# Side-chain swaps in a nanobody against a streptococcal cytosolic protein

Target, a Streptococcus cytosolic protein or one domain of it: MVTGLDDAGRQGIDGVYYNPNGHPPYIISEAKYDTSRLKKTADGRQMSEKWIDRRLERAIDKNHARSIRKSLFSADGNVQSHLFNIKKNGDIIVNQLDDMAKKMK

Starting nanobody: QVQLVESGGGLVQPGGSLRLSCAASGRTFDDSPLNWVRQPPGKGLEWVSGIYGYSGYKTYADSVEGRFTIIRDNDKKMVYLQMTSLKTEDTAVYYCARTLYFQNRYEYEGQGTQVTVSS

Folding the sequences together gives this model.
Amino acid sequence: MVTGLDDAGRQGIDGVYYNPNGHPPYIISEAKYDTSRLKKTADGRQMSEKWIDRRLERAIDKNHARSIRKSLFSADGNVQSHLFNIKKNGDIIVNQLDDMAKKMK
Amino acid sequence: QVQLVESGGGLVQPGGSLRLSCAASGRTFDDSPLNWVRQPPGKGLEWVSGIYGYSGYKTYADSVEGRFTIIRDNDKKMVYLQMTSLKTEDTAVYYCARTLYFQNRYEYEGQGTQVTVSS
Repeated sequence: MVTGLDDAGRQGIDGVYYNPNGHPPYIISEAKYDTSRLKKTADGRQMSEKWIDRRLERAIDKNHARSIRKSLFSADGNVQSHLFNIKKNGDIIVNQLDDMAKKMK
Repeated sequence: QVQLVESGGGLVQPGGSLRLSCAASGRTFDDSPLNWVRQPPGKGLEWVSGIYGYSGYKTYADSVEGRFTIIRDNDKKMVYLQMTSLKTEDTAVYYCARTLYFQNRYEYEGQGTQVTVSS
């Protein structure tokens, strides 16, 4: 993991994971417990494209932010967005998210 | 949905310059990151450059960096691609497009504008 939460307003990105040998090498993540949901913010829904872009340089170093932004624009599949739902029984459900922070099917 | 219309293509000699224009409509122009993509003859789409609406953050494919400049004018709802030092390899139909980032695809509705670089 190359970052933790660094947005002073508590609306920052939960995690950015980098593995140079991974497929994808970058994962942007949010964890939600039980029935908690992604929130609507002034910059759109949490984990949406705009919300991520506005927070990326605060969350990680500039070189990683540049790489992530270039990958997103070029649609090369090197960045994914994941929602980790942690259930009361301890099960973890992982969903990939789209540009609007909707679960992909 | 934003409607995007491209113009400004033409025939130029290698080393020449062109400015492409993309006229956008719709209420979400300011929020939408926009791209130039191109389709060379007989090939698939190739990403060229992208720009965010708010930050103005710009990025370029390695093959065009230093030669092309993407410009966004939110008041006029226009995106431009200033091309200089054109090469024959830049010959393509150029499209203005949105990237569906986490779906790894482009969304475009215009017919594109032809750029031909030939001596």

The site is largely helical. Target Phe73 lies among binder Pro33, Trp47, Tyr52, Tyr57, Thr59, Thr99 and Tyr101, while binder Phe102 reaches a target strand. Target Lys50 and Lys70 form salt bridges with binder Asp31 and Asp62, respectively.

All interfaces here are computer models, and binding effects are predicted from them rather than measured. Numbering is sequential along each chain, with no antibody scheme. Residues belong to the binder unless labelled as the target's.

## 1. Positions 102 and 106

Problem: What do p.Phe102His and p.Tyr106Trp do together?

Solution: Predicted binding is about the same, so the start remains the current lead. Phe102 touches target Ile52, Leu72, Val79, Gln80, Ser81, Asp98 and Asp99; the more polar histidine meets only target Asp98 and Met104. Trp106 keeps one of two hydrogen bonds to the target backbone. The contacts do not explain why these losses are tolerated.

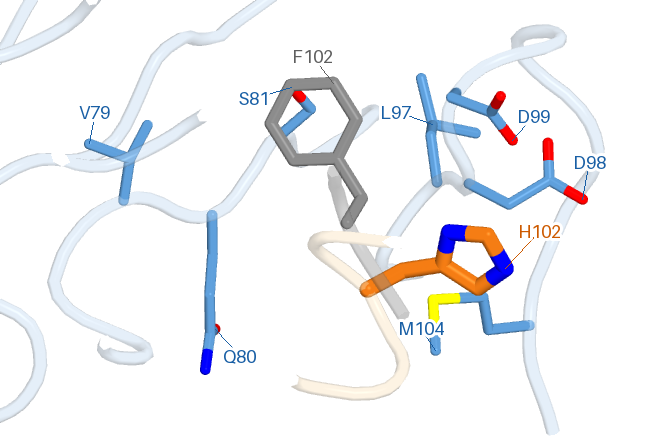
The p.Phe102His swap (old side chain gray, new orange) with target residues in blue, including Val79, Asp98 and Met104. These views use one predicted model apiece and draw its polar contacts as dashes; some don't hold up in repeat predictions, and the text doesn't count them.

## 2. Position 106

Problem: How does p.Tyr106Asn fare?

Solution: It is a comparable predicted binder and is not kept. Tyrosine hydrogen-bonds to the backbone of target Phe73 and Ser74, whereas the shorter asparagine makes no lasting contact. Those bonds seem to bring little net benefit.

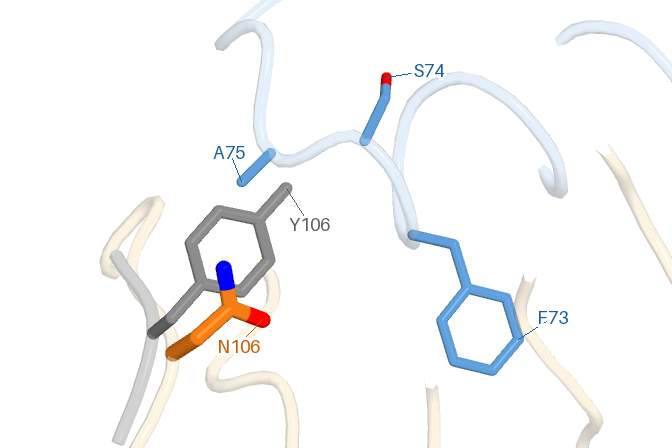
The p.Tyr106Asn swap beside target Phe73, Ser74 and Ala75.

## 3. Positions 59 and 102

Problem: What follows from p.Thr59Tyr with p.Phe102Lys?

Solution: The candidate is a far poorer predicted binder and is dropped. It has no reliable pose to interpret. Tyrosine might crowd target Phe73, or lysine might bring charge into Phe102's partly hydrophobic site.

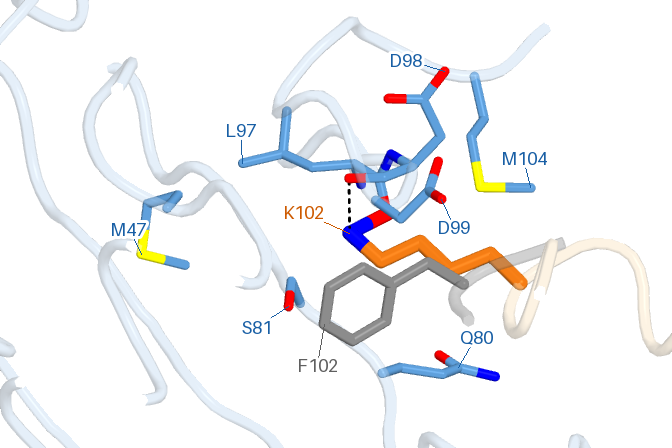
The p.Phe102Lys swap near target Gln80, Ser81, Asp98 and Asp99.

## 4. Position 106

Problem: What is the effect of p.Tyr106Phe?

Solution: A better predicted binder results and becomes the current lead. Removing the hydroxyl ends the hydrogen bonds to the target backbone, but the ring rests against target Ser74 and Ala75. It may offer packing without the cost of stripping water from a polar group.

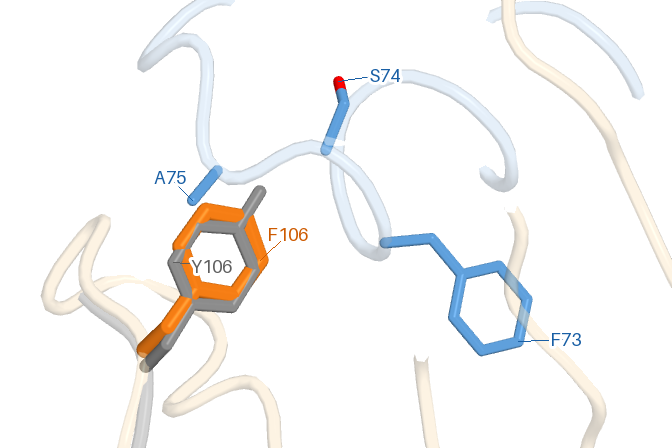
The p.Tyr106Phe swap beside target Phe73, Ser74 and Ala75.

## 5. Position 103

Problem: How does p.Gln103Glu compare with the current lead?

Solution: It is an equivalent predicted binder, and Gln103 stays. Packing against target Asp98 gives way to a close approach of two negative charges. Regained backbone hydrogen bonds from binder Tyr101 and Phe102 to target Asp99 may offset the repulsion.

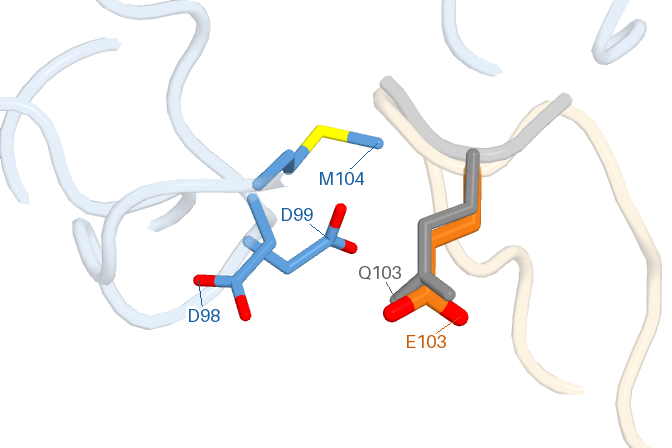
The p.Gln103Glu swap near target Asp98, Asp99 and Met104.

## 6. Positions 54 and 55

Problem: What happens with p.Tyr54Val and p.Ser55Glu?

Solution: The pair makes a better predicted binder, and both swaps carry forward. Neither new residue holds a steady contact, although Tyr54 touched target Lys50 and Arg54, and Ser55 grazed target Asp53. Binder Tyr101 gains packing and a hydrogen bond with target Asp53, so the benefit may be indirect. Neither swap can be credited alone.

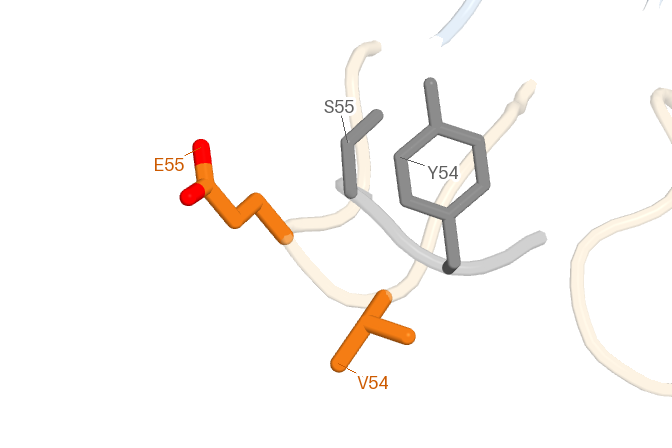
The p.Tyr54Val and p.Ser55Glu swaps, with the old binder laid onto the new pose and no target residue close enough to draw.

## 7. Position 52

Problem: Where does p.Tyr52Ser leave the design?

Solution: This candidate is a better predicted binder and takes over as the current lead. Tyrosine lay against target Asp53, Arg69 and Phe73, which serine only brushes. A smaller residue may let its neighbours settle: Val54 now reaches target Arg54, and Thr59 reaches target Arg69, though Tyr101 loses target Asp53.

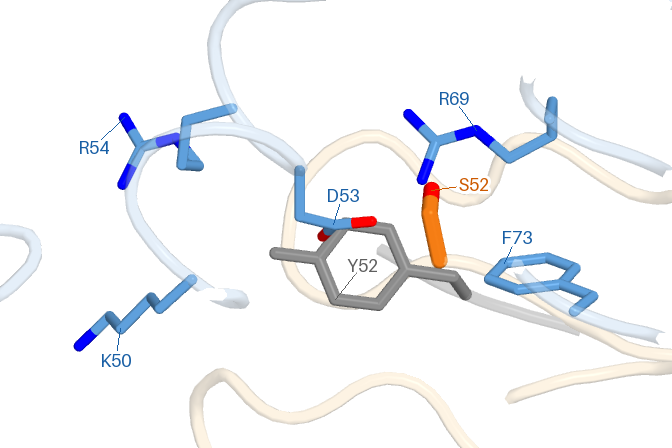
The p.Tyr52Ser swap near target Asp53, Arg69 and Phe73.

## 8. Positions 99 and 105

Problem: How do p.Thr99Phe and p.Arg105Val fare together?

Solution: They give a much poorer predicted binder, with no dependable pose, and are discarded. Thr99 sits against target Phe73 and Ala75, where a ring may not fit. Arg105 only skims target Ala75, but losing its charge could also matter.

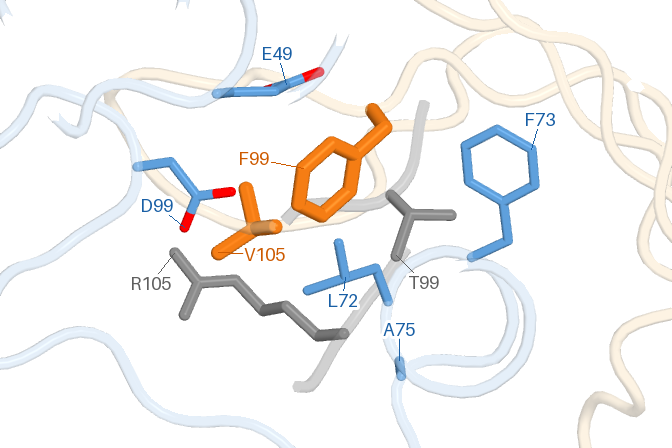
The p.Thr99Phe and p.Arg105Val swaps laid onto the earlier pose, near target Glu49, Phe73 and Ala75.

## 9. Position 59

Problem: What does p.Thr59Trp do?

Solution: It yields a poorer predicted binder, so Thr59 stays. Tryptophan retains contact with target Arg69, Lys70 and Phe73 and adds target Arg66. The contacts leave the decline unexplained, though the large ring may fit awkwardly against this helix.

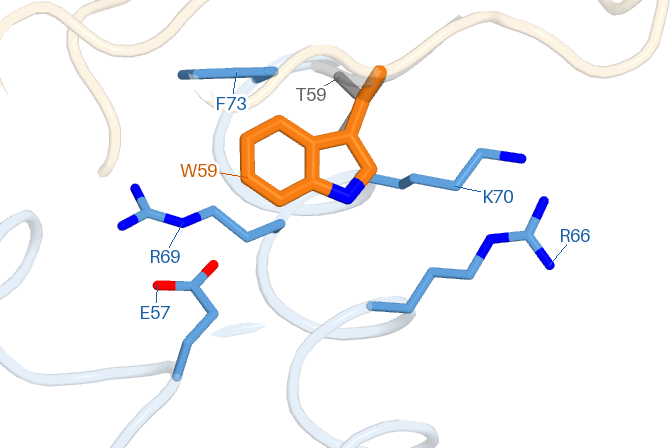
The p.Thr59Trp swap beside target Arg66, Arg69, Lys70 and Phe73.

## 10. Positions 50 and 59

Problem: What comes of p.Gly50Tyr plus p.Thr59Glu?

Solution: The result is a far poorer predicted binder, and neither swap is kept. Tyr50 presses on target Phe73, which glycine hardly reached. Glu59 forms a salt bridge with target Arg66 but leaves target Arg69 and Lys70. Binder Pro33 loses target Asp53 and Phe73, suggesting that added bulk displaces existing packing.

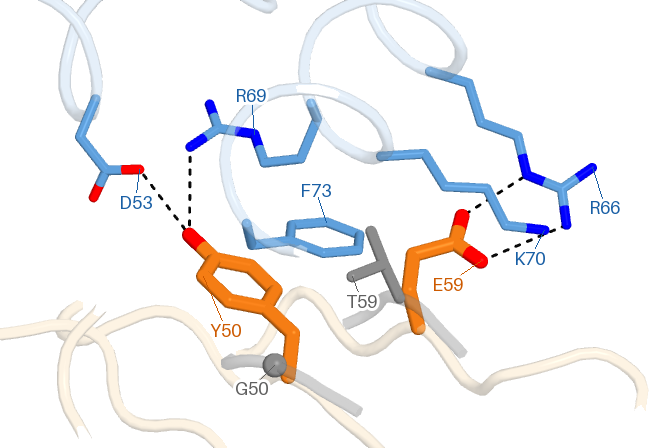
The p.Gly50Tyr and p.Thr59Glu swaps near target Arg66, Arg69, Lys70 and Phe73.

## 11. Positions 54 and 104

Problem: How does a candidate with p.Val54Tyr and p.Asn104Ile compare?

Solution: It is a better predicted binder and becomes the current lead. Tyr54, like valine, contacts target Arg54. Isoleucine nestles against target Ala75, which asparagine only grazed, while Leu100 gains target Asp99 and Gln103 gains target Asp98. A nonpolar partner plausibly suits alanine, but the swaps' contributions cannot be separated.

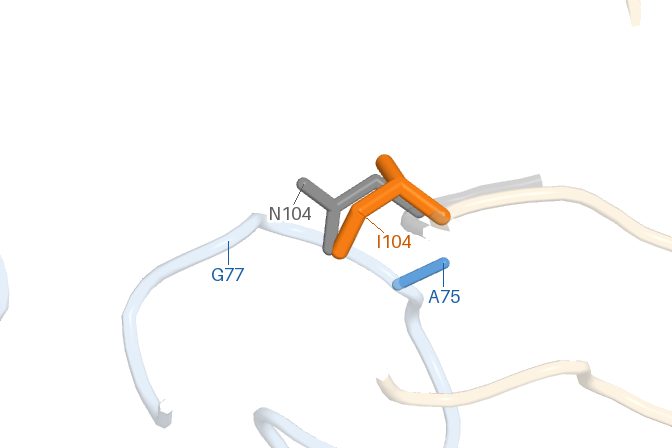
The p.Asn104Ile swap beside target Ala75 and Gly77.

## 12. Position 99

Problem: What is the effect of p.Thr99Val?

Solution: Predicted binding holds level, and Thr99 is retained. The similarly shaped valine keeps the packing against target Phe73 and Ala75 but loses the hydrogen bond to the target backbone. Shape appears to matter more than that bond.

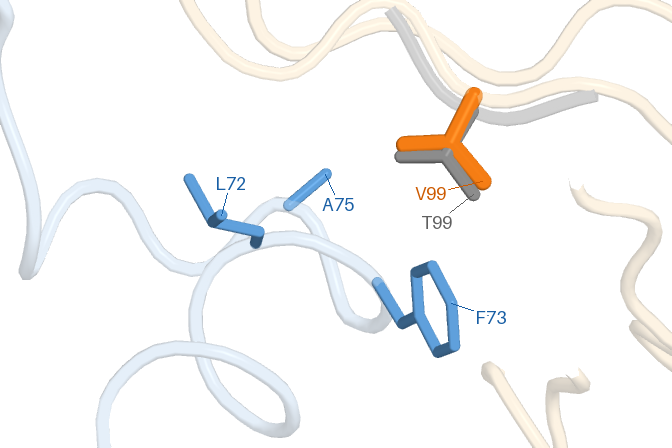
The p.Thr99Val swap near target Leu72, Phe73 and Ala75.

## 13. Position 101

Problem: How does p.Tyr101Ile fare?

Solution: A much poorer predicted binder emerges, so Tyr101 stays. Isoleucine still touches target Glu49 and Leu72 but loses target Asp53 and Phe73, probably for lack of the ring's reach and its hydroxyl. Salt bridges from Glu55 to target Arg58 and from Arg98 to target Glu49 also disappear.

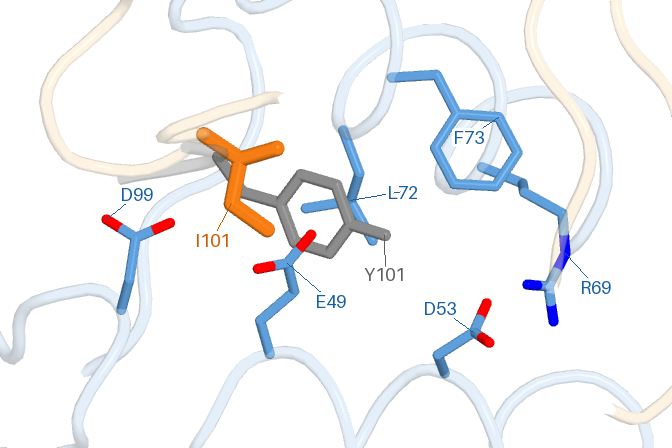
The p.Tyr101Ile swap among target Glu49, Asp53, Leu72 and Phe73.

## 14. Positions 35 and 57

Problem: What do p.Asn35Trp and p.Tyr57Glu do together?

Solution: This far poorer predicted binder is set aside. With no trustworthy pose, explanations are tentative. Tryptophan may overfill Asn35's space beside target Phe73, and the other swap puts an acid where tyrosine lay against target Glu57.

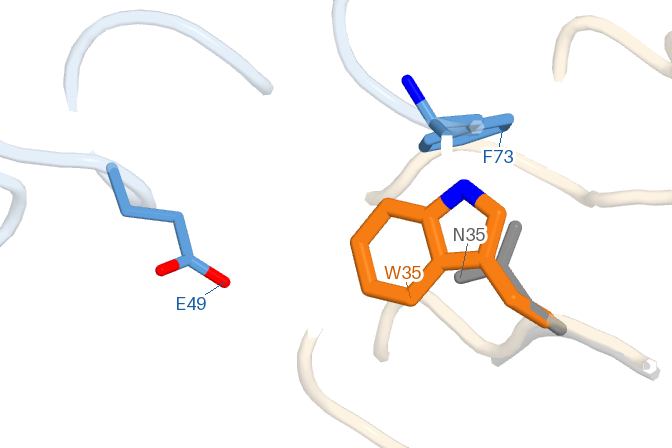
The p.Asn35Trp swap laid onto the earlier pose, near target Glu49 and Phe73.

## 15. Position 106

Problem: What happens when the current lead takes p.Phe106Tyr?

Solution: It becomes a much poorer predicted binder, so Phe106 remains. The hydroxyl bonds to the backbone of target Ser74, but the ring leaves target Ala75, and Tyr101 loses its backbone bond to target Asp99. Satisfying the hydroxyl may pull the binder loop out of register.

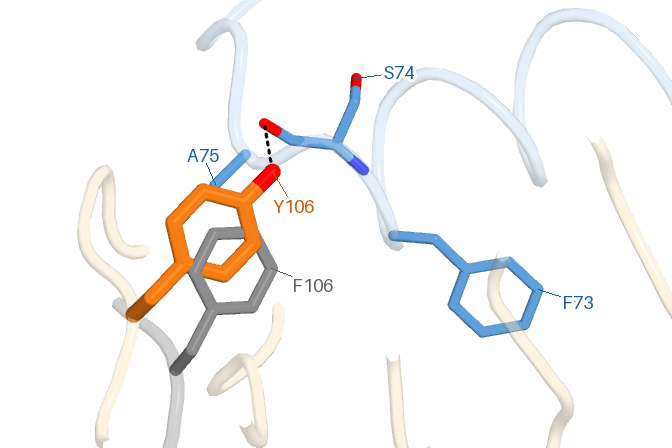
The p.Phe106Tyr swap beside target Phe73, Ser74 and Ala75.

## 16. Position 52

Problem: What follows from p.Ser52Tyr?

Solution: The candidate is a far poorer predicted binder, and Ser52 stays. Tyrosine leans on target Asp53 and Phe73, but Pro33 loses the former and Asn35 the latter, and the Glu55 salt bridge breaks. The ring seems to gain its contacts at its neighbours' expense.

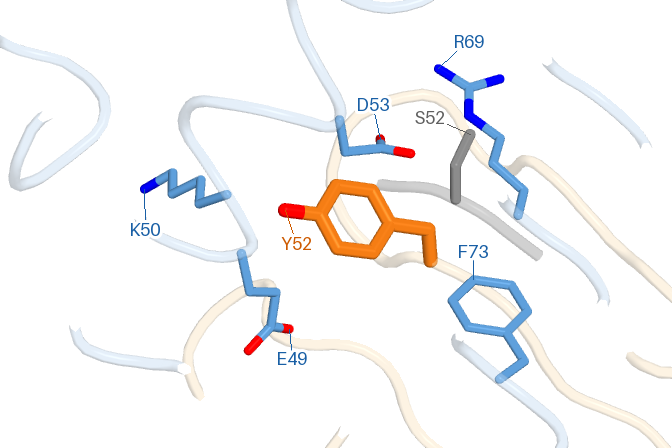
The p.Ser52Tyr swap near target Asp53, Arg69 and Phe73.

## 17. Positions 100 and 101

Problem: How do p.Leu100Lys and p.Tyr101Phe fare?

Solution: Together they make a much poorer predicted binder and are dropped. Lysine replaces leucine's packing against target Asp99 with a salt bridge, but bridges to target Glu49 and Arg58 are lost. Phe101 keeps the ring contacts without the hydrogen bond to target Asp53. Either swap could be responsible.

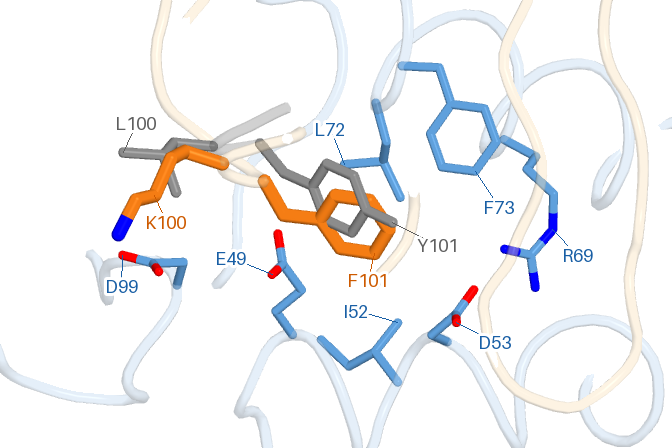
The p.Leu100Lys and p.Tyr101Phe swaps near target Glu49, Asp53, Phe73 and Asp99.

## 18. Positions 100 and 101

Problem: What about p.Leu100Gly with p.Tyr101Phe?

Solution: This too is a far poorer predicted binder, leaving the current lead unchanged. Glycine scarcely reaches target Asp99, and Phe102 and Gln103 lose packing against that target loop, perhaps through added flexibility. Phe101 again lacks the bond to target Asp53, but no candidate tests it alone.

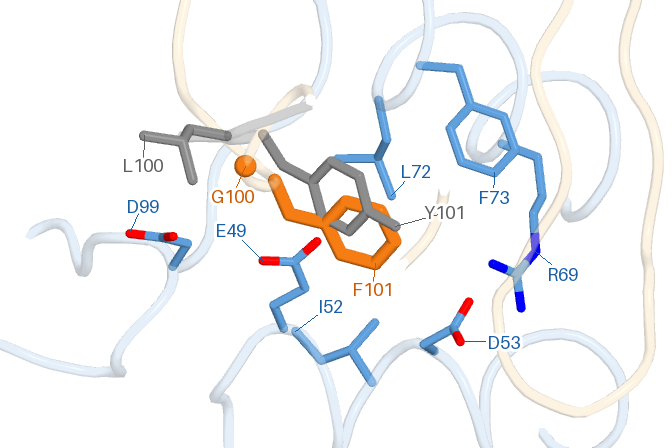
The p.Leu100Gly and p.Tyr101Phe swaps near target Glu49, Asp53, Phe73 and Asp99.

## 19. Positions 52 and 102

Problem: What comes of p.Ser52Ala and p.Phe102Pro?

Solution: A much poorer predicted binder results, with no reliable pose, and neither swap is kept. Alanine is a modest change at a glancing contact. Proline removes both the aromatic ring and the backbone NH, and could disrupt the bond to target Asp99. It is the likelier cause, though untested alone.

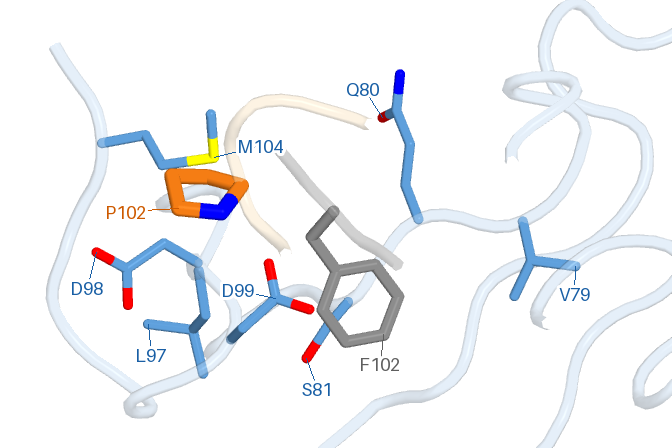
The p.Phe102Pro swap laid onto the earlier pose, near target Val79, Ser81, Asp98 and Asp99.

## What this target wants from a binder

The best design overall: QVQLVESGGGLVQPGGSLRLSCAASGRTFDDSPLNWVRQPPGKGLEWVSGISGYEGYKTYADSVEGRFTIIRDNDKKMVYLQMTSLKTEDTAVYYCARTLYFQIRFEYEGQGTQVTVSS

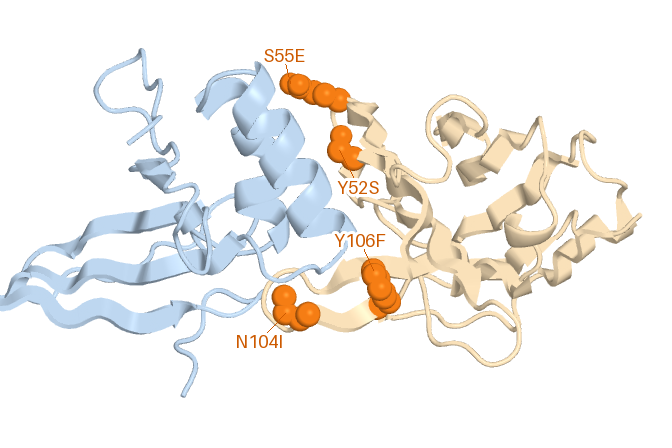
The final complex, with the target pale blue, the binder pale orange and side chains that differ from the start as orange spheres.

Carrying p.Tyr52Ser, p.Ser55Glu, p.Asn104Ile and p.Tyr106Phe, this design is a far better predicted binder than the start, with a confidently modelled interface.

The predictions favor enclosing target Phe73 with binder Pro33, Asn35, Trp47, Thr59, Thr99 and Tyr101. They prefer compact residues nearby: serine at binder position 52, threonine at 59, and threonine or valine at 99. Tyrosine suits 101, where it also bonds to target Asp53. Phe102 covers the patch around target Ile52, Leu72 and Val79, although histidine is tolerated alongside Trp106.

Nonpolar Phe106 is favored beside target Ala75, as is Ile104, though only as part of a pair. Binder Glu55, Asp62 and Arg98 complement the charges of target Arg58, Lys70 and Glu49, respectively.

The predictions disfavor tyrosine at binder positions 52 and 106, tryptophan at 59 and isoleucine at 101. Paired swaps also caution against bulk at 35, 50 or 99, lysine or proline at 102, and replacing Leu100 and Tyr101 together. An added hydrogen bond or salt bridge appears to be worth little if it disturbs the surrounding fit.